Engineer: The target is a bacterial MaoC-like domain-containing protein.

Target sequence: MRDLSRDPVPQPGDVIHQPGHPLDGFVVVSVYTRAQAIADGVIVDATGGDLAAISAQHFPGVHVAMTAAVAALIQKAVDHPDHGNDWKGVWHDVLWMSRVAPVKSFPGGRLFKVIITGTGRRRLHTLKLQIHPGDKGEPCATVMLPEED

Starting minibinder: SERAREELRRIRRAMRLVERGEINEDRVRLSVSFDGRPLDIEILSQDPGGIVRVKVKPFSLGGGHSGPIYYMEVPKENMMRALRLLEAEVERQQ

Computed backbone of the complex, before any changes:
């Protein structure tokens, strides 16, 4: 029996063999991976690069990312001439608030609020954190807008 | 609970549509906890020959791009078996 949280992910052409499970006998045709979503710019990796140390401080051993929409929100704040924001500072604030001040929790995720100045008239933002497995079953954390999946 | 009753209605509707070969324009999405794990299945299409195409997210809170998305095919009979298992699981959780 394949354990999707601990084994390599199913590949195109695989037939799921797990008697008694709803997916038994299903044929994998294609997989849209997290790696592909990063390559497509749908989500933005924060595990590596300039944000790596901050991401690891808050979520050690976890692959951390944000959606393109969240990245755009932070970039807007960083681009604002009057607020002194930088990527590291805003990302730290986002991850900190995701950990310490959830406003609603559910299995695998939570909503939280964070102040990000330089983002227009409304500076208090509600964001969503999801904790989920990645392409190899590894723990992942993704920050997104509340309406995103 | 009311969530369980709504999910049963969705499962039973999916069973009728798949049996009749009527999966066409409206996608059917099911989000069920099975063996303590979330399972998100969206039925996308069905061929005249009965092959059902689905989108599966094993650990989903509403779907999306945060984790891998599996696109799968299954014969009608296997899809009906899957739906009966999901129905039984939701009934057991009531």
């Amino acid at each position: 029996m394949r354990d999707l949280s601990r084994d390599p992910v199913p590949q195109p052409g695989d037939v799921i063999h797990q008697p008694g499970h709803p997916l038994d006998g299903f044929v994998v045709v294609s997989v849209y991976t997290r790696a592909q979503a990063i390559a497509d710019g749908v989500i933005v990796d924060a595990t590596g690069g300039d944000l790596a140390a901050i991401s690891a401080q808050h979520f050690p051993g976890v692959h951390v990312a944000m959606t393109a929409a969240v990245a755009a929100l932070i970039q807007k704040a960083v681009d604002h001439p009057d607020h002194g924001n930088d990527w590291k500072g805003v990302w730290h604030d986002v991850l900190w608030m995701s950990r310490v001040a959830p406003v609603k929790s559910f299995p695998g995720g939570r909503l939280f609020k964070v102040i990000i100045t330089g983002t227009g008239r409304r500076r208090l933002h509600t964001l969503k954190l999801q904790i989920h497995p990645g392409d190899k079953g590894e723990p992942c954390a993704t920050v997104m807008l509340p309406e995103e999946d | 609970s009311e969530r369980a009753r709504e999910e049963l209605r969705r499962i039973r509707r999916a069973m009728r549509l798949v049996e009749r070969g009527e999966i066409n324009e409206d996608r059917v999405r099911l989000s069920v906890s099975f063996d303590g794990r979330p399972l998100d299945i969206e039925i996308l299409s069905q061929d005249p020959g009965g092959i059902v195409r689905v989108k599966v997210k094993p650990f989903s809170l509403g779907g999306g791009h945060s984790g891998p998305i599996y696109y799968m095919e299954v014969p009608k009979e296997n899809m009906m078996r899957a739906l009966r298992l999901l129905e039984a699981e939701v009934e057991r959780q009531q």

All structures and outcomes here are computed predictions, not measurements, and real binding may differ.

Binder Tyr71 makes backbone hydrogen bonds with target Val29 and Ser30 and rests against Ser30. What consequence does tryptophan in place of Tyr71 have for binding?

Analyst: Essentially none is predicted, so the starting design remains the template, the best design so far, on which each variant is built. Trp71 keeps those contacts and reaches target Tyr32, but binder Ile69 stops packing there, possibly cancelling the gain.

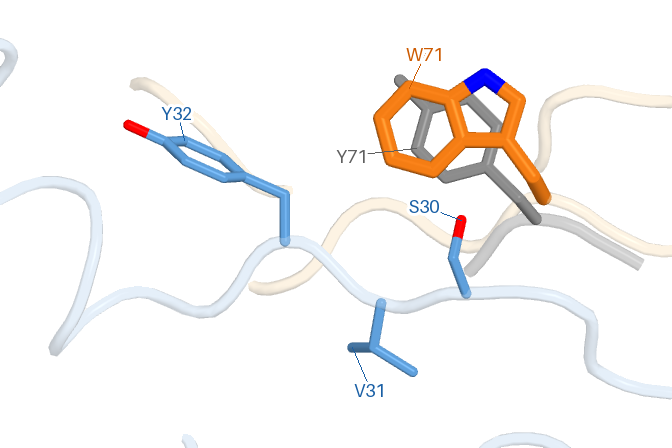
Tryptophan (orange) in place of binder Tyr71 (gray), with target Ser30, Val31 and Tyr32 in blue. These views use one predicted model apiece and draw its polar contacts as dashes; only those that persist from model to model count as bonds in the text.

Engineer: Binder Val54 touches target Phe26, binder Tyr70 meets target Val9, Pro10 and Val31, and binder Leu85 touches target Pro22. Do tryptophan in place of Val54, phenylalanine in place of Tyr70 and threonine in place of Leu85 give the target a stronger partner?

Analyst: No, a weaker one is predicted, and the template stays. All three keep their contacts, and Trp54 adds target Leu23, while binder Leu39 leaves target Pro22. Crowding by tryptophan is plausible, but no mutation is isolated.

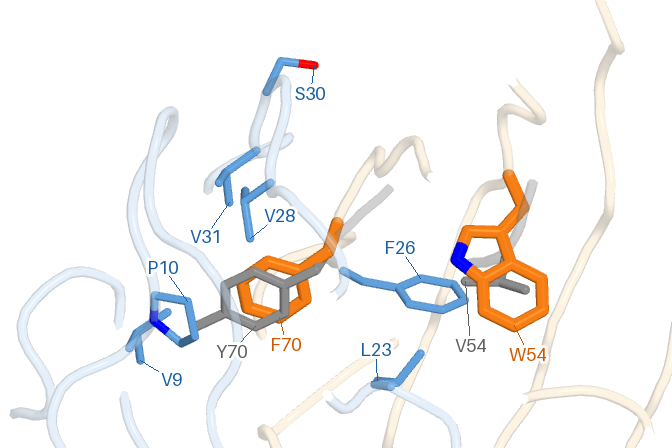
Phenylalanine in place of binder Tyr70 and tryptophan in place of Val54, with target Pro10, Leu23, Phe26 and Val31.

Engineer: Binder Arg29 and Pro48 lack steady target contacts, while His65 touches target Val42 and pairs backbones with Asp149. What do asparagine in place of Arg29, glutamate in place of Pro48 and leucine in place of His65 do to affinity?

Analyst: Predicted affinity holds steady, so none is kept. Leu65 simply rests against target Asp149, suggesting that the histidine's contacts are dispensable.

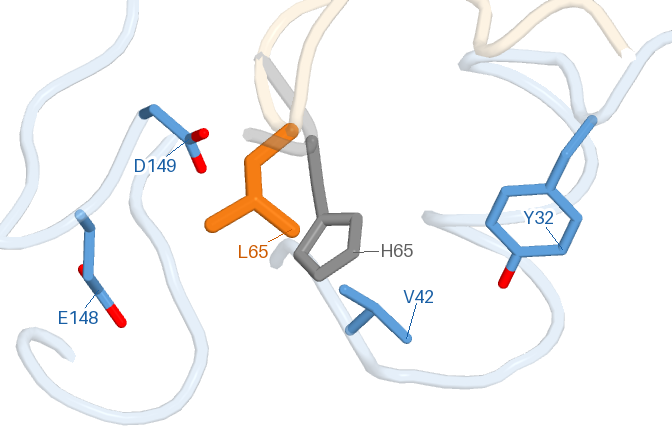
Leucine in place of binder His65, with target Val42 and Asp149.

Engineer: Binder Leu61 touches target Phe106 and Gly108, while binder Val74 and Leu85 touch target Phe26 and Pro22, respectively. How does binding respond to tyrosine in place of Leu61, serine in place of Val74 and valine in place of Leu85?

Analyst: Modelled binding is unchanged, as is the template. Tyr61 hydrogen-bonds to the backbone of target Pro107. Both smaller residues keep their partners, which may explain the tolerance.

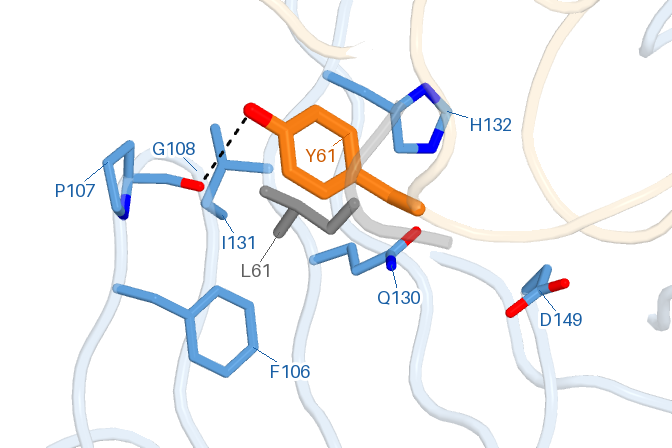
Tyrosine in place of binder Leu61, with target Phe106, Pro107 and Gly108.

Engineer: Does phenylalanine in place of binder Leu61, beside target Phe106 and Gly108, make a stronger partner?

Analyst: No, an equivalent one is expected, and it is not adopted. The ring touches only target Phe106, apparently exchanging one hydrophobic contact for another.

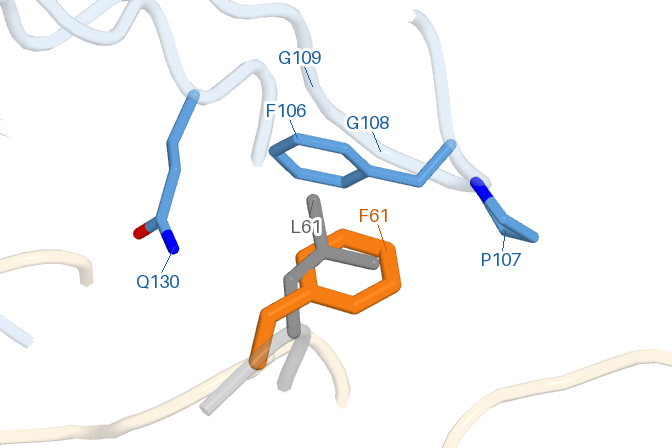
Phenylalanine in place of binder Leu61, with target Phe106 and Gly108.

Engineer: Binder Val74 lies against target Phe26. What does alanine in place of Val74 do to affinity?

Analyst: Nothing meaningful in the prediction, so valine stays. Alanine still reaches target Phe26, so a methyl group seems sufficient.

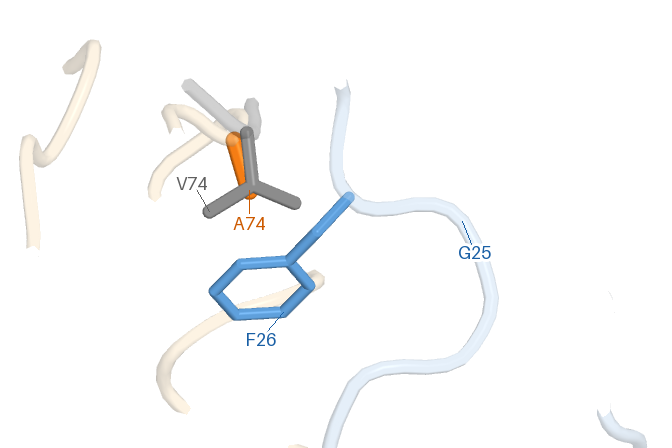
Alanine in place of binder Val74, with target Gly25 and Phe26.

Engineer: Binder Phe34 touches target His21 and Pro22, and binder Leu61 touches target Phe106 and Gly108. Binder Glu73 pairs backbones with target Val27 and contacts Val29. What follows for binding from tyrosine in place of both Phe34 and Leu61, with lysine in place of Glu73?

Analyst: Computed binding is unchanged, and the template stands. Tyr34 adds a hydrogen bond to target Gly20, and Tyr61 moves to target Gln130, His132 and Pro133. Lys73 keeps the backbone pairing, perhaps why reversing the charge is tolerated.

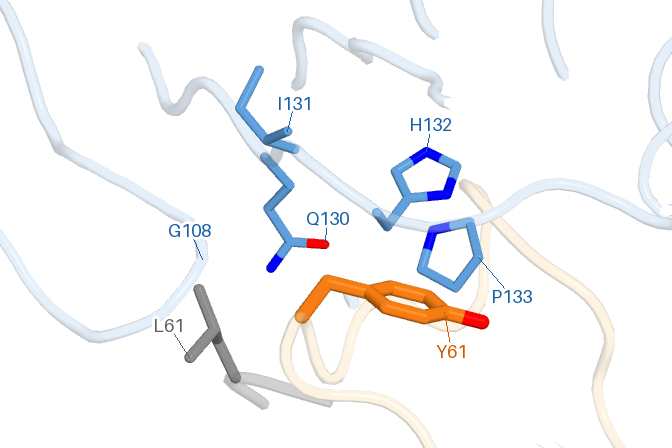
Tyrosine in place of binder Leu61, with target Gln130, His132 and Pro133 and the old binder overlaid on the new pose.

Engineer: Binder His65 contacts target Val42 and Asp149, binder Gly67 grazes target Tyr32, His132 and Pro133, and binder Glu73 meets target Val27 and Val29. Do alanine in place of His65, aspartate in place of Gly67 and phenylalanine in place of Glu73 make a stronger partner?

Analyst: No, a weaker one is predicted, so they are dropped. Phe73 keeps the pairing, but Ala65 and Asp67 make no lasting contact, and binder Ser66 loses hydrogen bonds to target Gln130 and His132. The loop may need glycine's flexibility, though the mutations cannot be separated.

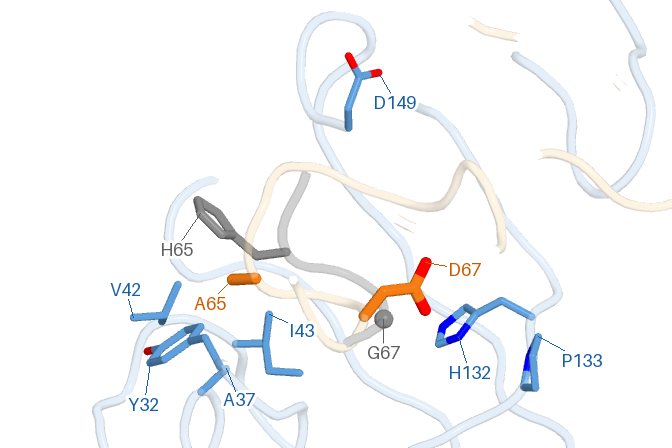
Alanine in place of binder His65 and aspartate in place of Gly67, with target Tyr32, Val42, His132 and Asp149.

Engineer: Binder Ser66 hydrogen-bonds to target Arg34, Gln130 and His132 and touches Thr142. How does threonine in place of Ser66 affect affinity?

Analyst: Expected affinity holds steady, and serine stays. Threonine loses the bond to target Gln130 but reaches Met144, possibly an even trade.

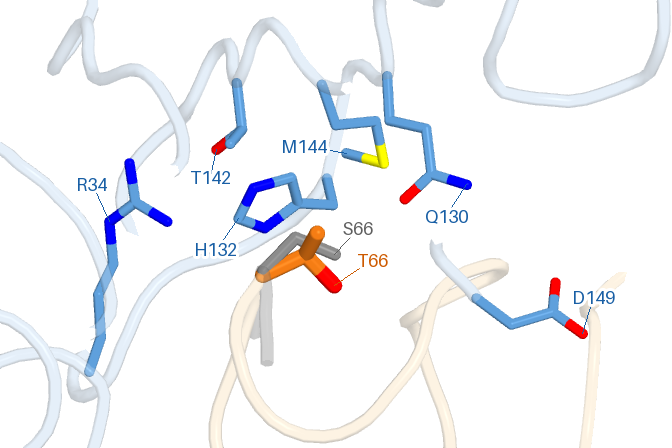
Threonine in place of binder Ser66, with target Gln130, His132 and Met144.

Engineer: Binder Arg37 forms a salt bridge with target Asp3, binder His65 contacts target Val42 and Asp149, and binder Ile69 pairs backbones with target Tyr32. What happens to binding with leucine in place of Arg37, tryptophan in place of His65 and proline in place of Ile69?

Analyst: Predicted binding weakens, and the template stays. The pose shifts, the salt bridge disappears, and Trp65 moves to target Gly108, His132 and Pro133. Pro69 only grazes the target strand. Proline lacks the amide hydrogen used in strand pairing, so it probably contributes to the loss.

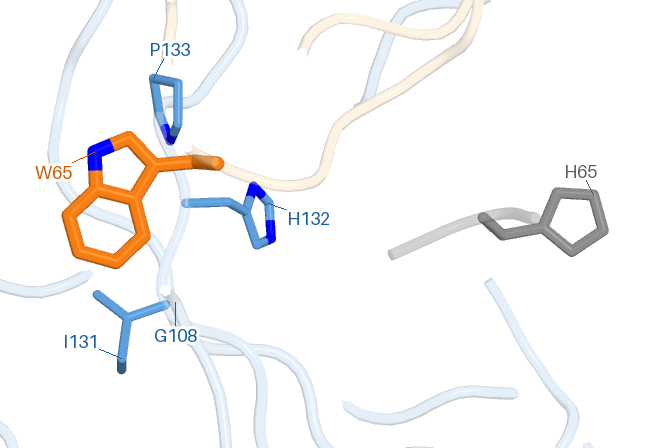
Tryptophan in place of binder His65, with target Gly108, His132 and Pro133 and the old binder overlaid on the new pose.

Engineer: Pro68, in a binder loop, touches target Gly134. Does alanine in place of Pro68 give the target a stronger partner?

Analyst: Yes, a stronger one is predicted, and this becomes the template. Ala68 touches target Thr33, and the pose shifts, bringing binder Phe59 onto target Pro10 and Ile16, and binder Leu61 onto target Gln18. Removing proline's rigid ring may let the neighbouring strands settle better.

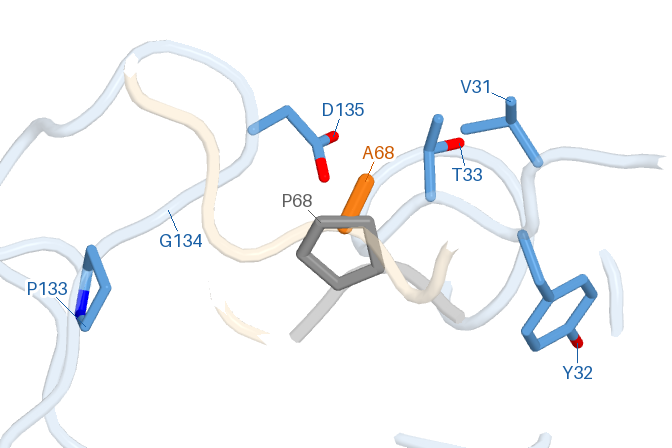
Alanine in place of binder Pro68, with target Thr33 and Gly134.

Engineer: Binder Tyr71 still pairs with target Val29 and Ser30. What does tryptophan in place of Tyr71 do to affinity on this template?

Analyst: It lowers predicted affinity, so tyrosine stays. Trp71 keeps the pairing, but its side chain leaves target Ser30 for Tyr32. Binder Ile69 stops packing there, and binder Ser66 and Tyr70 lose hydrogen bonds to target Asp135 and Pro10, respectively. This pose seems less accommodating of the larger ring.

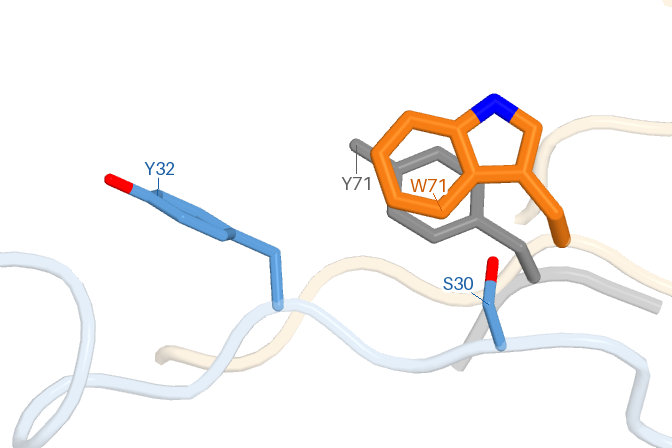
Tryptophan in place of binder Tyr71, with target Ser30 and Tyr32.

Engineer: Binder Ala68 rests on target Thr33. What consequence does histidine in place of Ala68 have?

Analyst: Modelled binding becomes far weaker, and alanine stays. His68 touches target Val9 and Val31 and hydrogen-bonds to Asp135, but the pose shifts, and binder Phe59 and Leu61 lose target Pro10, Ile16 and Gln18. Its local gains apparently cost more valuable packing elsewhere.

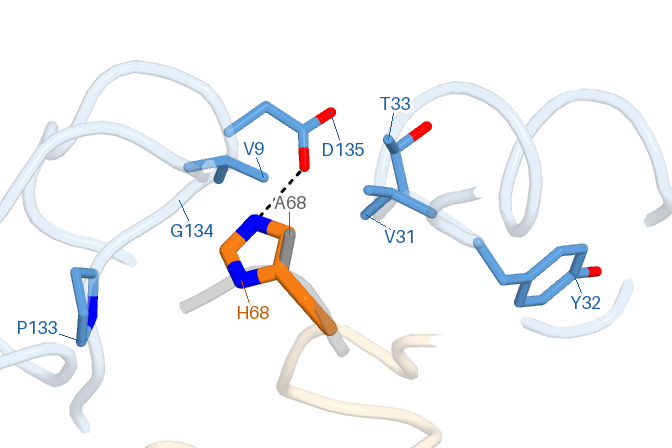
Histidine in place of binder Ala68, with target Val9, Val31 and Asp135.

Engineer: Binder Arg37 now has no steady partner, binder His65 touches target Pro133 and pairs backbones with Gly137, and binder Val74 meets target Phe26. Do leucine in place of Arg37, glutamine in place of His65 and alanine in place of Val74 make a stronger partner?

Analyst: No, an equivalent one is expected, so the template stands. Gln65 and Ala74 preserve the contacts and Leu37 adds none, which probably explains the tie.

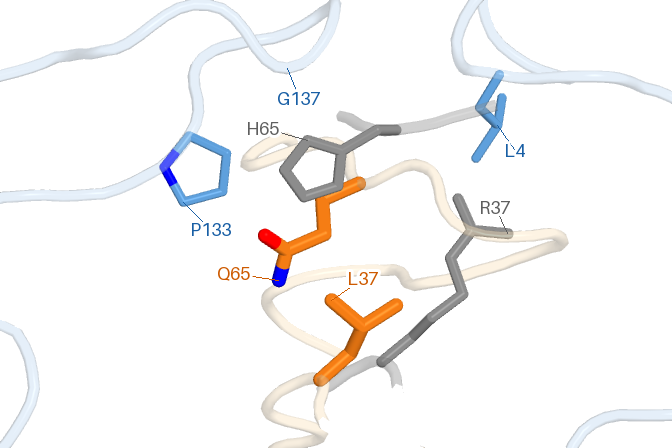
Glutamine in place of binder His65 and leucine in place of Arg37, with target Leu4, Pro133 and Gly137.

Engineer: What does alanine in place of binder Val74, against target Phe26, do to this template's affinity by itself?

Analyst: Computed affinity holds steady, and valine stays. Alanine retains the contact, again suggesting that bulk matters little here.

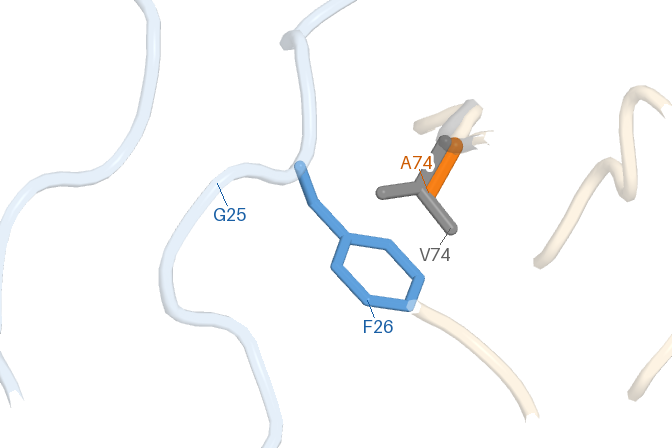
Alanine in place of binder Val74, with target Gly25 and Phe26.

Engineer: Binder Phe34 touches target His21 and Pro22, binder His65 meets target Pro133 and Gly137, and Asn78, in a binder helix, skims target Asp24, Gly25 and Phe26. How does binding respond to tryptophan in place of Phe34, leucine in place of His65 and aspartate in place of Asn78?

Analyst: Predicted binding becomes stronger, and all three enter the template. Trp34 keeps the same partners, Leu65 adds packing against target Gly137, and Asp78 only skims target Phe26. Binder Arg27 gains a salt bridge with target Asp149, although binder Glu42 brings a like charge near it. Better nonpolar coverage may help, but no single mutation can be credited.

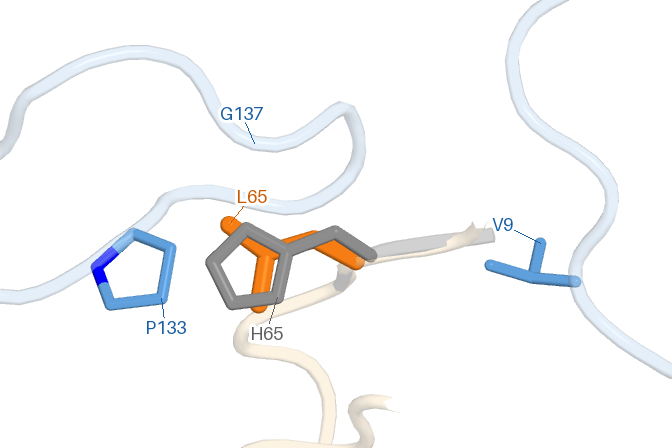
Leucine in place of binder His65, with target Val9, Pro133 and Gly137.

Engineer: Binder Lys57 hydrogen-bonds to the backbone of target Asp149, binder Tyr71 pairs with target Val29 and Ser30, and binder Val74 touches target Phe26. Do valine in place of Lys57, tryptophan in place of Tyr71 and alanine in place of Val74 make a stronger partner?

Analyst: No, a weaker one is predicted, so they are dropped. Val57 loses the hydrogen bond, Trp71 adds target Tyr32, and Ala74 keeps its contact. Since that alanine is neutral alone on earlier templates, the other two mutations are likelier causes.

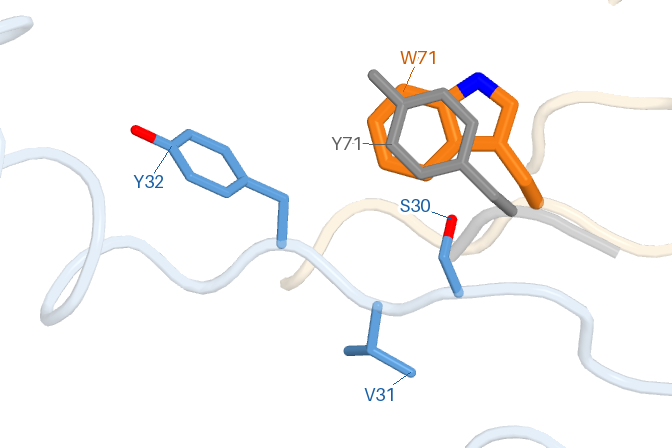
Tryptophan in place of binder Tyr71, with target Ser30, Val31 and Tyr32.

Engineer: Which design is best overall?

Analyst: The template carrying Trp34, Leu65, Ala68 and Asp78. It is predicted to bind far better than the start, with a confidently modelled interface.

Its sequence: SERAREELRRIRRAMRLVERGEINEDRVRLSVSWDGRPLDIEILSQDPGGIVRVKVKPFSLGGGLSGAIYYMEVPKEDMMRALRLLEAEVERQQ

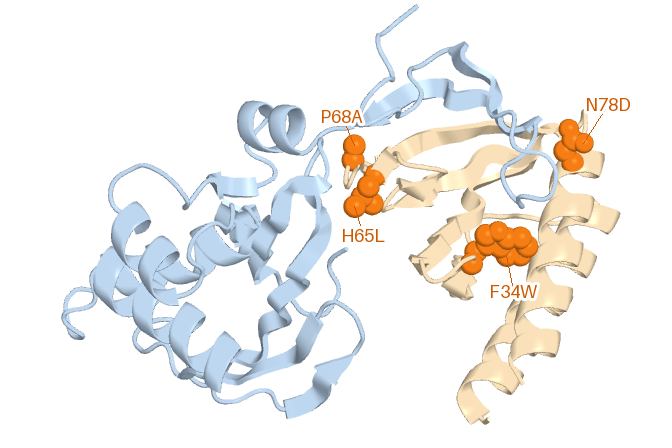
The final complex, with the target pale blue, the binder pale orange and side chains that differ from the start as orange spheres.

Engineer: What does this target want from a binder?

Analyst: The predictions favor a binder strand, Ile69 to Glu73, pairing backbones with the target strand from Val27 to Tyr32. Hydrophobic side chains flank it: binder Trp34 and Leu39 cover target His21 and Pro22, binder Val54, Met72 and Met79 surround target Phe26, and the binder's aromatic Phe59 and Tyr70 meet target Pro10.

They also favor small residues in the binder's loop, most clearly Ala68 and probably Gly67, with Leu65 against target Pro133 and Gly137. Basic side chains near target Asp149 may help, and binder position 74 can be small.

On the binder, they disfavor proline and especially histidine at 68, and tryptophan at 71 in the final pose. Proline at 69, aspartate at 67, tryptophan at 54 and valine at 57 also look best avoided, though that evidence comes only from combined mutations.